The target is the bifunctional 4-hydroxy-2-oxoglutarate aldolase/2-dehydro-3-deoxy-phosphogluconate aldolase from Rhodobacterales: MSYTHSISSRMINLVDKTSIIPIIEIEDTRHAVPLAETLINAGMSVIEVVLRTANALEAIREIAQNTTCTVGAGSLVSVDDVIKSREAGASFGVSPGSTPALVDACMDLDFPYLPGAVTASEMMNLAEKGITMLKFFPAEPAGGIPYLKSIMGPLPHLRFCPTGGVNESNFIDYLSLDNVACVGGSWIAPSKSINDQDWETISYNVKRNLIIRDGVLKIN

The starting design is a 67-residue minibinder: SEAEAAERARESFLERFKERYPDRDASNPITLEQVVSFLDELMDAGDSSVFDEDKDEFVRVVAKRRQ

Predicted structure:
Amino acid sequence: MSYTHSISSRMINLVDKTSIIPIIEIEDTRHAVPLAETLINAGMSVIEVVLRTANALEAIREIAQNTTCTVGAGSLVSVDDVIKSREAGASFGVSPGSTPALVDACMDLDFPYLPGAVTASEMMNLAEKGITMLKFFPAEPAGGIPYLKSIMGPLPHLRFCPTGGVNESNFIDYLSLDNVACVGGSWIAPSKSINDQDWETISYNVKRNLIIRDGVLKIN
Amino acid sequence: SEAEAAERARESFLERFKERYPDRDASNPITLEQVVSFLDELMDAGDSSVFDEDKDEFVRVVAKRRQ
């Protein structure tokens, strides 16, 4: 068994019973709590709010303070993003790639961290630091399932969260891989549905995809 | 709770699926296409039971999907 740093083992524990992490873009903070409650009640309690809108940090704060949702901050690209996300109450951070500064900041702050990696060298560098739970991003453009199968042999101790191009038609194939812990994607809670406050459609999306997972992966 | 109701709805899926495919050999894998087709059949019939949704909300969701 390879060494695993606490920020990575805690990240593994945060997603242990999770198949799908909805990736959320929130423009209006008034939608944050209703959205999180909709997702929790339908069956998904781990979510990632991306730092691509002006109100993302406040939305994270509202969810963390007012719901039981495990909310992470996504699209972290600087140490300042890490600091602000942790201050906002995020339970974990996600980056599209990694740098030594980002890894060091998350370790120094004891902040659970899911860094992106797409090449074997990036994966190996992170593994040397004890980071063994990785985002595989952007999953489909990078080569998808054949690529992850190829990585399994030489790097058998790494676990991935494929993100980028994952949807209803392919998430089962990703989850069937032994080195995939969960997937991430925006198809569960599209920004249009959030902006329209269409909680009914979002609730349905969650329930439908969990039934698909159970029907294909658990019954078989 | 609503989360517990959602889990019960998913558990009833297996019973409903077996009724729809009574001759399925258990050794043959359930396919994504079969699950999706069965879910779409339930939606077309207005059967919200496996989704544990409010009936009025479910009707609106069905209408949106058909567009």

The site lies mainly along the target's C-terminal helix, where Tyr204, Ile211, Ile212, Gly215 and Ile219 form a largely nonpolar strip bordered by Asp198, Glu200, Lys207, Arg208 and Asp214. The binder covers it with three helices and their connecting loops. All structures and outcomes described here are computed rather than measured, and real binding may differ. Each mutant is compared with the template, the best design so far, from which it is made.

The first mutant combines Val36His and Val61Asn. In the binder, Val36 grazes target Arg208 and Ile212, while Val61 rests on target Glu200 and Tyr204. This form of the binder is predicted to grip the target about as tightly. His36 meets target Ile212 and hydrogen-bonds to Glu168, and Asn61 hydrogen-bonds to target Glu200. Losses elsewhere, including the salt bridge from binder Asp40 to target Arg208, may offset these gains. The template is unchanged.

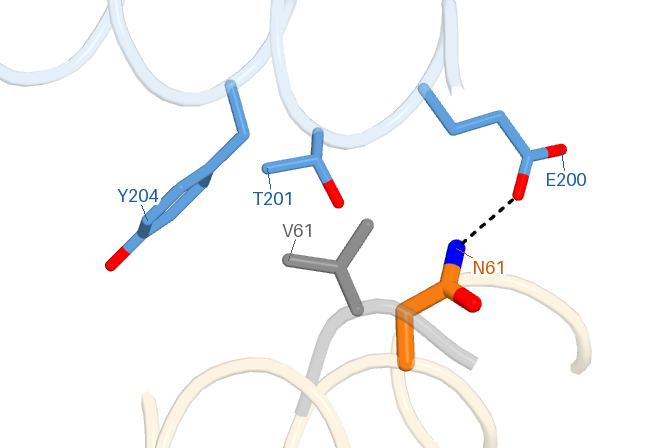
Val61Asn is shown beside target Glu200, Thr201 and Tyr204, with the old side chain gray, the new one orange and the target residues blue. Each close-up shows one of several predicted models, with close polar atoms joined by dashes; the text counts only contacts that most of the models share.

Lys64Glu reverses the charge of a residue in the binder's third helix that forms a salt bridge with target Asp198. The replacement weakens predicted binding and is dropped. The mutant cannot be placed reliably on the target, plausibly because an acid now faces another acid.

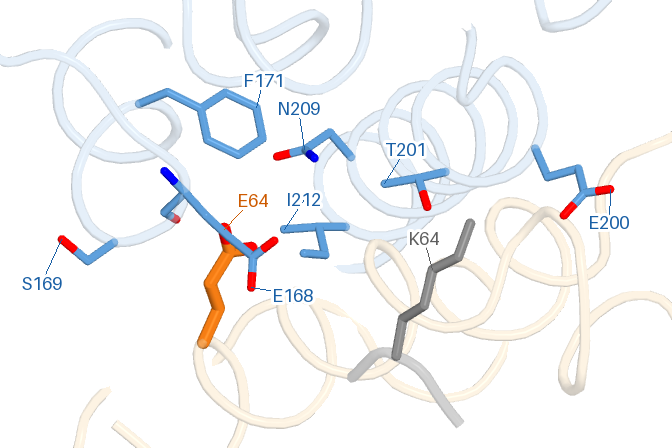
Lys64Glu is laid onto the template's pose, with target residues including Glu168, Glu200 and Thr201.

Glu53Met alters the loop before the binder's third helix, where the glutamate hydrogen-bonds to target Ser203 and pairs with Lys207. With this replacement, the complex is expected to form far more readily. Met53 gives up those polar contacts and lies against target Tyr204. The gain may come from covering the aromatic ring, from removing an acid near target Glu200, or from both. This mutant becomes the template.

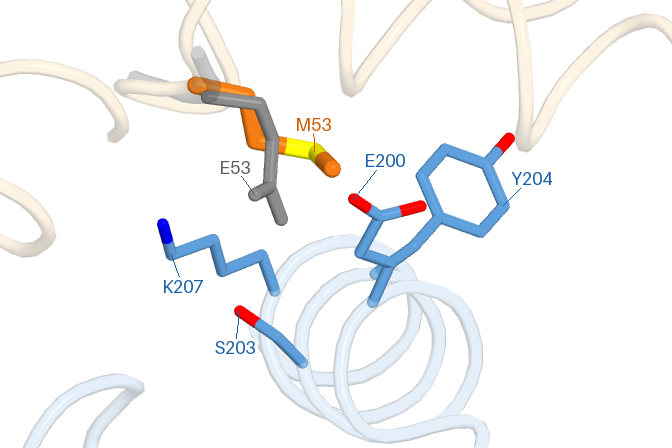
Glu53Met is shown with target Glu200, Ser203, Tyr204 and Lys207.

Phe51Asp and Met53Phe fall in the same loop. Binder Phe51 lies against target Tyr204, Arg208 and Ile211, with a backbone hydrogen bond to Lys207, and binder Met53 shares the tyrosine. This form is predicted to grip the target far less tightly and is set aside. No dependable arrangement of the complex emerges. Placing a charge where a ring was packed is a likely cause, although Phe53 may contribute.

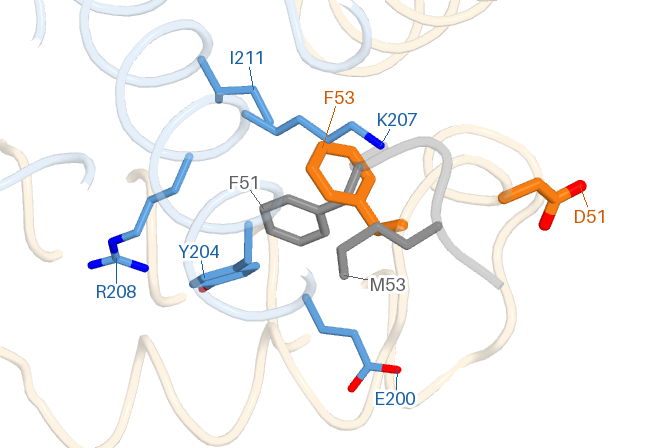
Phe51Asp and Met53Phe are laid onto the template's pose beside target Glu200, Tyr204, Lys207, Arg208 and Ile211.

Leu14Ala, in the binder's first helix, is paired with Arg24Ile in the following loop. Both original residues touch target Ile219, and the leucine also meets Asp214. Together the replacements greatly weaken modelled binding, and neither is kept. The binder's position becomes uncertain, which suggests that this end of the strip needs the reach of one or both longer side chains.

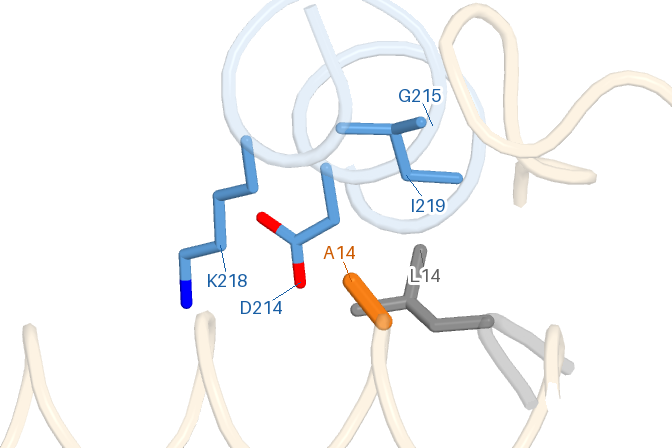
Leu14Ala is laid onto the template's pose near target Asp214, Gly215, Lys218 and Ile219.

Phe13Trp enlarges a ring in the binder's first helix that sits on target Ile211. If the binder undergoes this replacement, its complex is expected to form far less readily. Trp13 keeps that contact and also reaches target Gly215, so the contacts alone do not explain the loss. The larger ring may fit poorly between the helices, and the template retains phenylalanine.

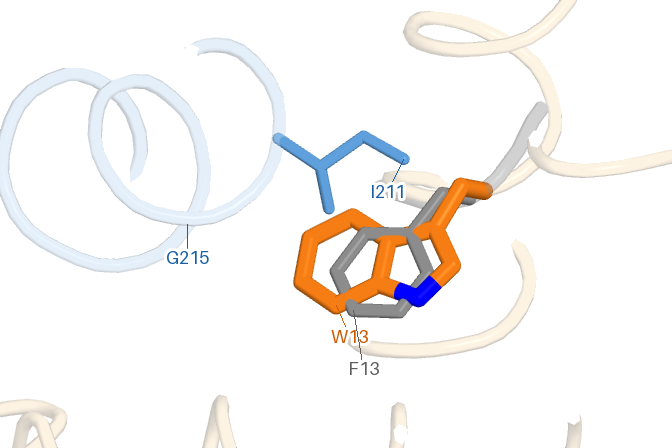
Phe13Trp is shown with target Ile211 and Gly215.

The next mutant carries Ala6Ser and Val35Met. Binder Ala6 only brushes target Ala42 and Lys207, whereas Val35, in the binder's second helix, sits on target Ile212, Gly215 and Val216. This form is computed to grip far less tightly and is not retained. Ser6 stays marginal, and Met35 exchanges target Val216 for Ile211. A long side chain may hinder close approach at the target's glycine, but its effect cannot be separated from that of serine, which favors helices less than alanine does.

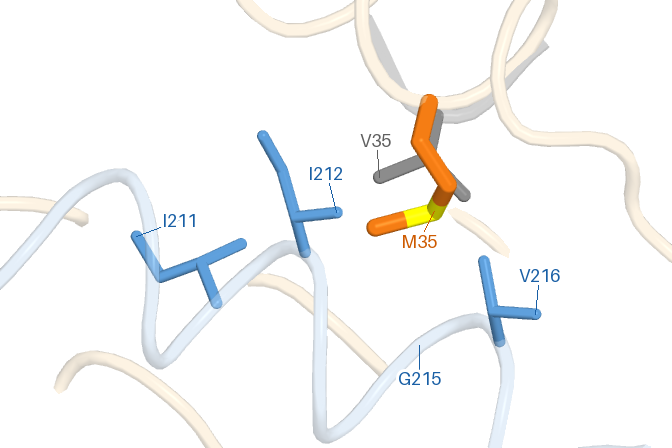
Val35Met is shown with target Ile211, Ile212, Gly215 and Val216.

Phe13Lys puts a flexible, charged side chain in place of the ring on target Ile211. It sharply weakens predicted binding and is dropped. No reliable placement is found for this mutant. Taken with the tryptophan result, this suggests that binder position 13 needs both nonpolar character and a particular size.

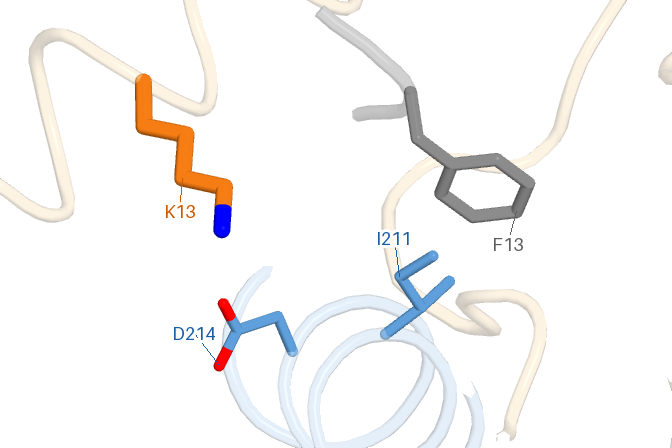
Phe13Lys is laid onto the template's pose beside target Ile211 and Asp214.

Leu39Phe and Phe51Pro change a second-helix leucine that touches target Ile211 and Ile212, and the loop ring that covers target Tyr204, Arg208 and Ile211. With both, the complex is expected to form far less readily, so the template stands. The new contacts cannot be assigned with confidence. Phe39 may crowd the interface, while proline removes an aromatic ring and constrains the loop backbone.

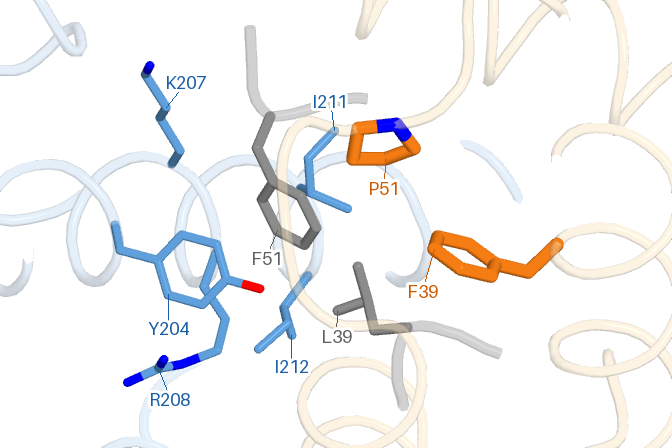
Leu39Phe and Phe51Pro are shown with target Tyr204, Lys207, Arg208, Ile211 and Ile212.

Phe17Leu and Glu57Ala lie at opposite ends of the interface. Binder Phe17 touches target Ile219, and binder Glu57 sits against the like-charged target Glu200. This form of the binder is predicted to grip the target more tightly. Leu17 reaches target Gly215 as well as Ile219, and Ala57 keeps its contact without the charge. Closer packing and relief of repulsion are both plausible, and neither is tested alone. Both replacements join Glu53Met in the template.

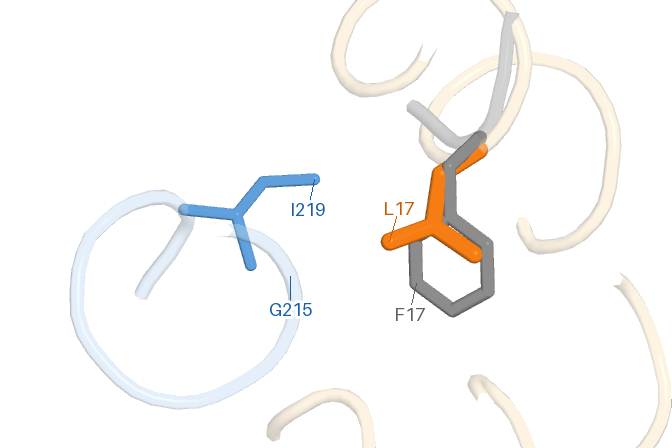
Phe17Leu is shown with target Gly215 and Ile219.

Asp52Ala and Val61Leu alter a loop residue whose backbone hydrogen-bonds to target Lys207 and a third-helix residue resting on target Glu200 and Tyr204. The pair has essentially no effect on predicted binding and is not adopted. Ala52 preserves the bond, which needs no side chain, and Leu61 touches only the tyrosine. Binder Glu2 gains a salt bridge to target Lys207, perhaps balanced by reduced packing on target Ile212.

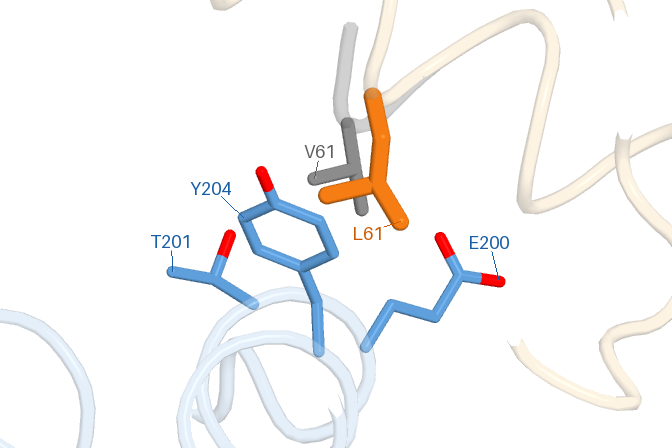
Val61Leu is shown with target Glu200, Thr201 and Tyr204.

Ala6Tyr enlarges the small residue near target Ala42 and Lys207, while Asp40Asn neutralizes the second-helix partner of target Arg208. If the binder undergoes both, its complex is expected to form far less readily. Tyr6 presses against target Lys207 and Leu210, binder Glu2 and Ala3 lose their hydrogen bonds to target Asn41, and Asn40 scarcely reaches the arginine. Either displacement of the binder's N-terminus or the missing salt bridge could be responsible, and neither replacement is kept.

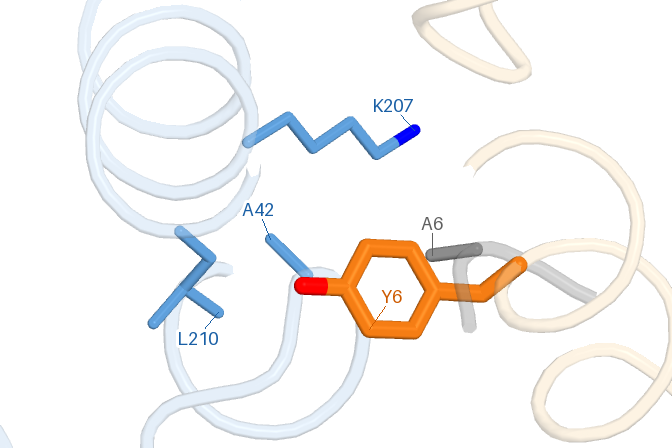
Ala6Tyr is shown with target Ala42, Lys207 and Leu210.

Val59Ala shortens a residue in the binder's third helix that has no consistent contact with the target. The Val59Ala form is predicted to grip about as tightly as the template, which stays in place. Alanine makes no steady contact either, so this position probably contributes little to the interface.

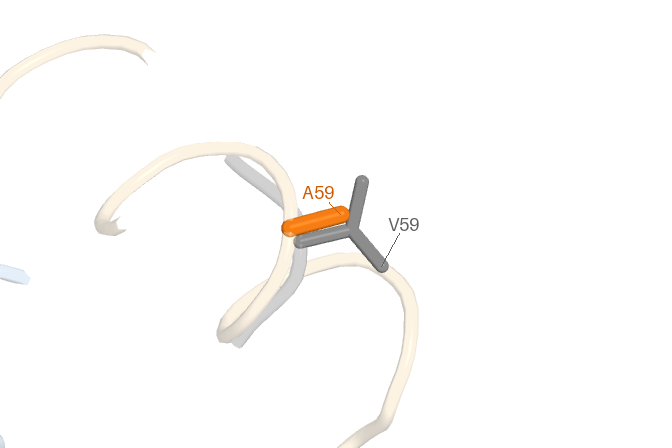
Val59Ala is shown with no target residue close enough to be drawn.

Met43Val is combined with Asp52Ala. Binder Met43 extends from the second helix onto target Tyr204, and the backbone of binder Asp52 bonds to target Lys207. The pair improves predicted binding and enters the template. Both new residues only skim those partners, but binder Glu2 and Phe51 now pack against Lys207, the former with a salt bridge. Similar shifts accompany Asp52Ala with Val61Leu without any benefit, so the contacts leave this gain unexplained.

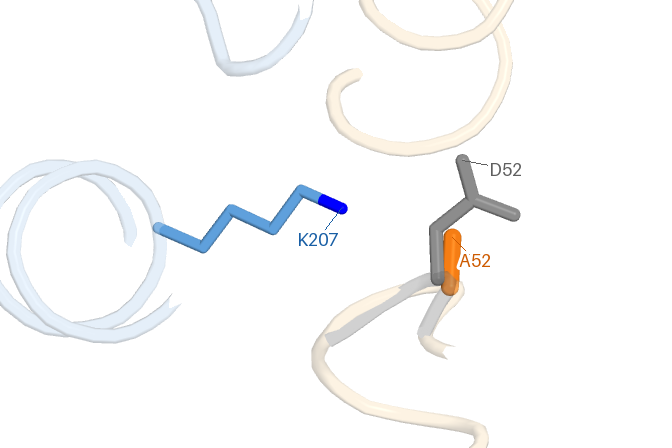
Asp52Ala is shown with target Lys207.

Met53Thr and Arg65Leu replace two binder residues that lie on target Tyr204, the arginine also sitting near the like-charged target Arg208. With these replacements, the complex is expected to form about as readily, and the template is unchanged. Leu65 stays on the tyrosine, whereas Thr53 leaves it and grazes target Lys207. Reduced repulsion may compensate for lost packing, or the main requirement at position 53 may simply be the absence of glutamate.

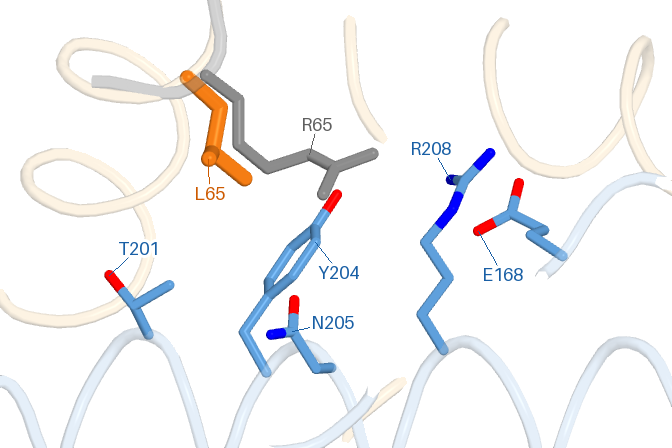
Arg65Leu is shown with target residues including Tyr204, Asn205 and Arg208.

Lys18Arg and Leu32Lys change binder residues that touch target Ile219 and Val216, respectively. This form is predicted to grip about as tightly and is not carried forward. Both contacts persist, while Arg18 hydrogen-bonds to the backbone of target Ile219. Lys32 bonds to the backbone of target Ser169, touches Ile172 and pairs with Asp173. Such peripheral polar contacts may only repay the cost of shedding water.

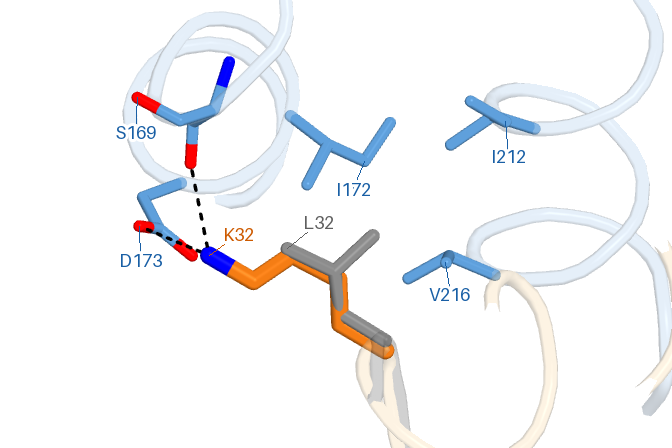
Leu32Lys is shown with target Ser169, Ile172, Asp173, Ile212 and Val216.

The best design carries Phe17Leu, Met43Val, Asp52Ala, Glu53Met and Glu57Ala, and is predicted to bind far better than the start: SEAEAAERARESFLERLKERYPDRDASNPITLEQVVSFLDELVDAGDSSVFAMDKDAFVRVVAKRRQ

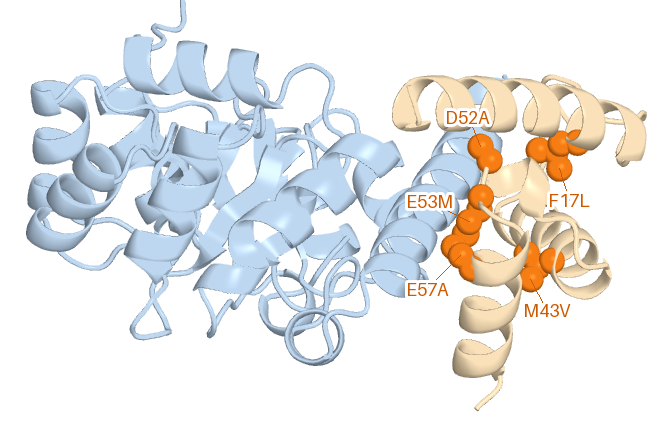
The final complex is shown with the target pale blue, the binder pale orange and the side chains that differ from the start as orange spheres.

The predictions favor a binder that covers the target's helical strip with closely fitted nonpolar side chains. The clearest case is binder Phe13 on target Ile211, where neither tryptophan nor lysine is tolerated. Paired replacements suggest, less directly, keeping binder Phe51 over target Tyr204 and Arg208, binder Leu39 over target Ile211 and Ile212, a compact Val35 against target Gly215, and leucines at 14 and 17 around target Ile219.

Around this core, the predictions favor uncharged residues at binder positions 53 and 57, valine at 43 together with alanine at 52, and lysine at 64 opposite target Asp198. A small residue at 6 and an acid at 40, opposite target Arg208, may also matter. They disfavor acids facing target Asp198 and Glu200 and extra bulk within the packed strip, and they show no clear benefit from additional polar contacts at the rim.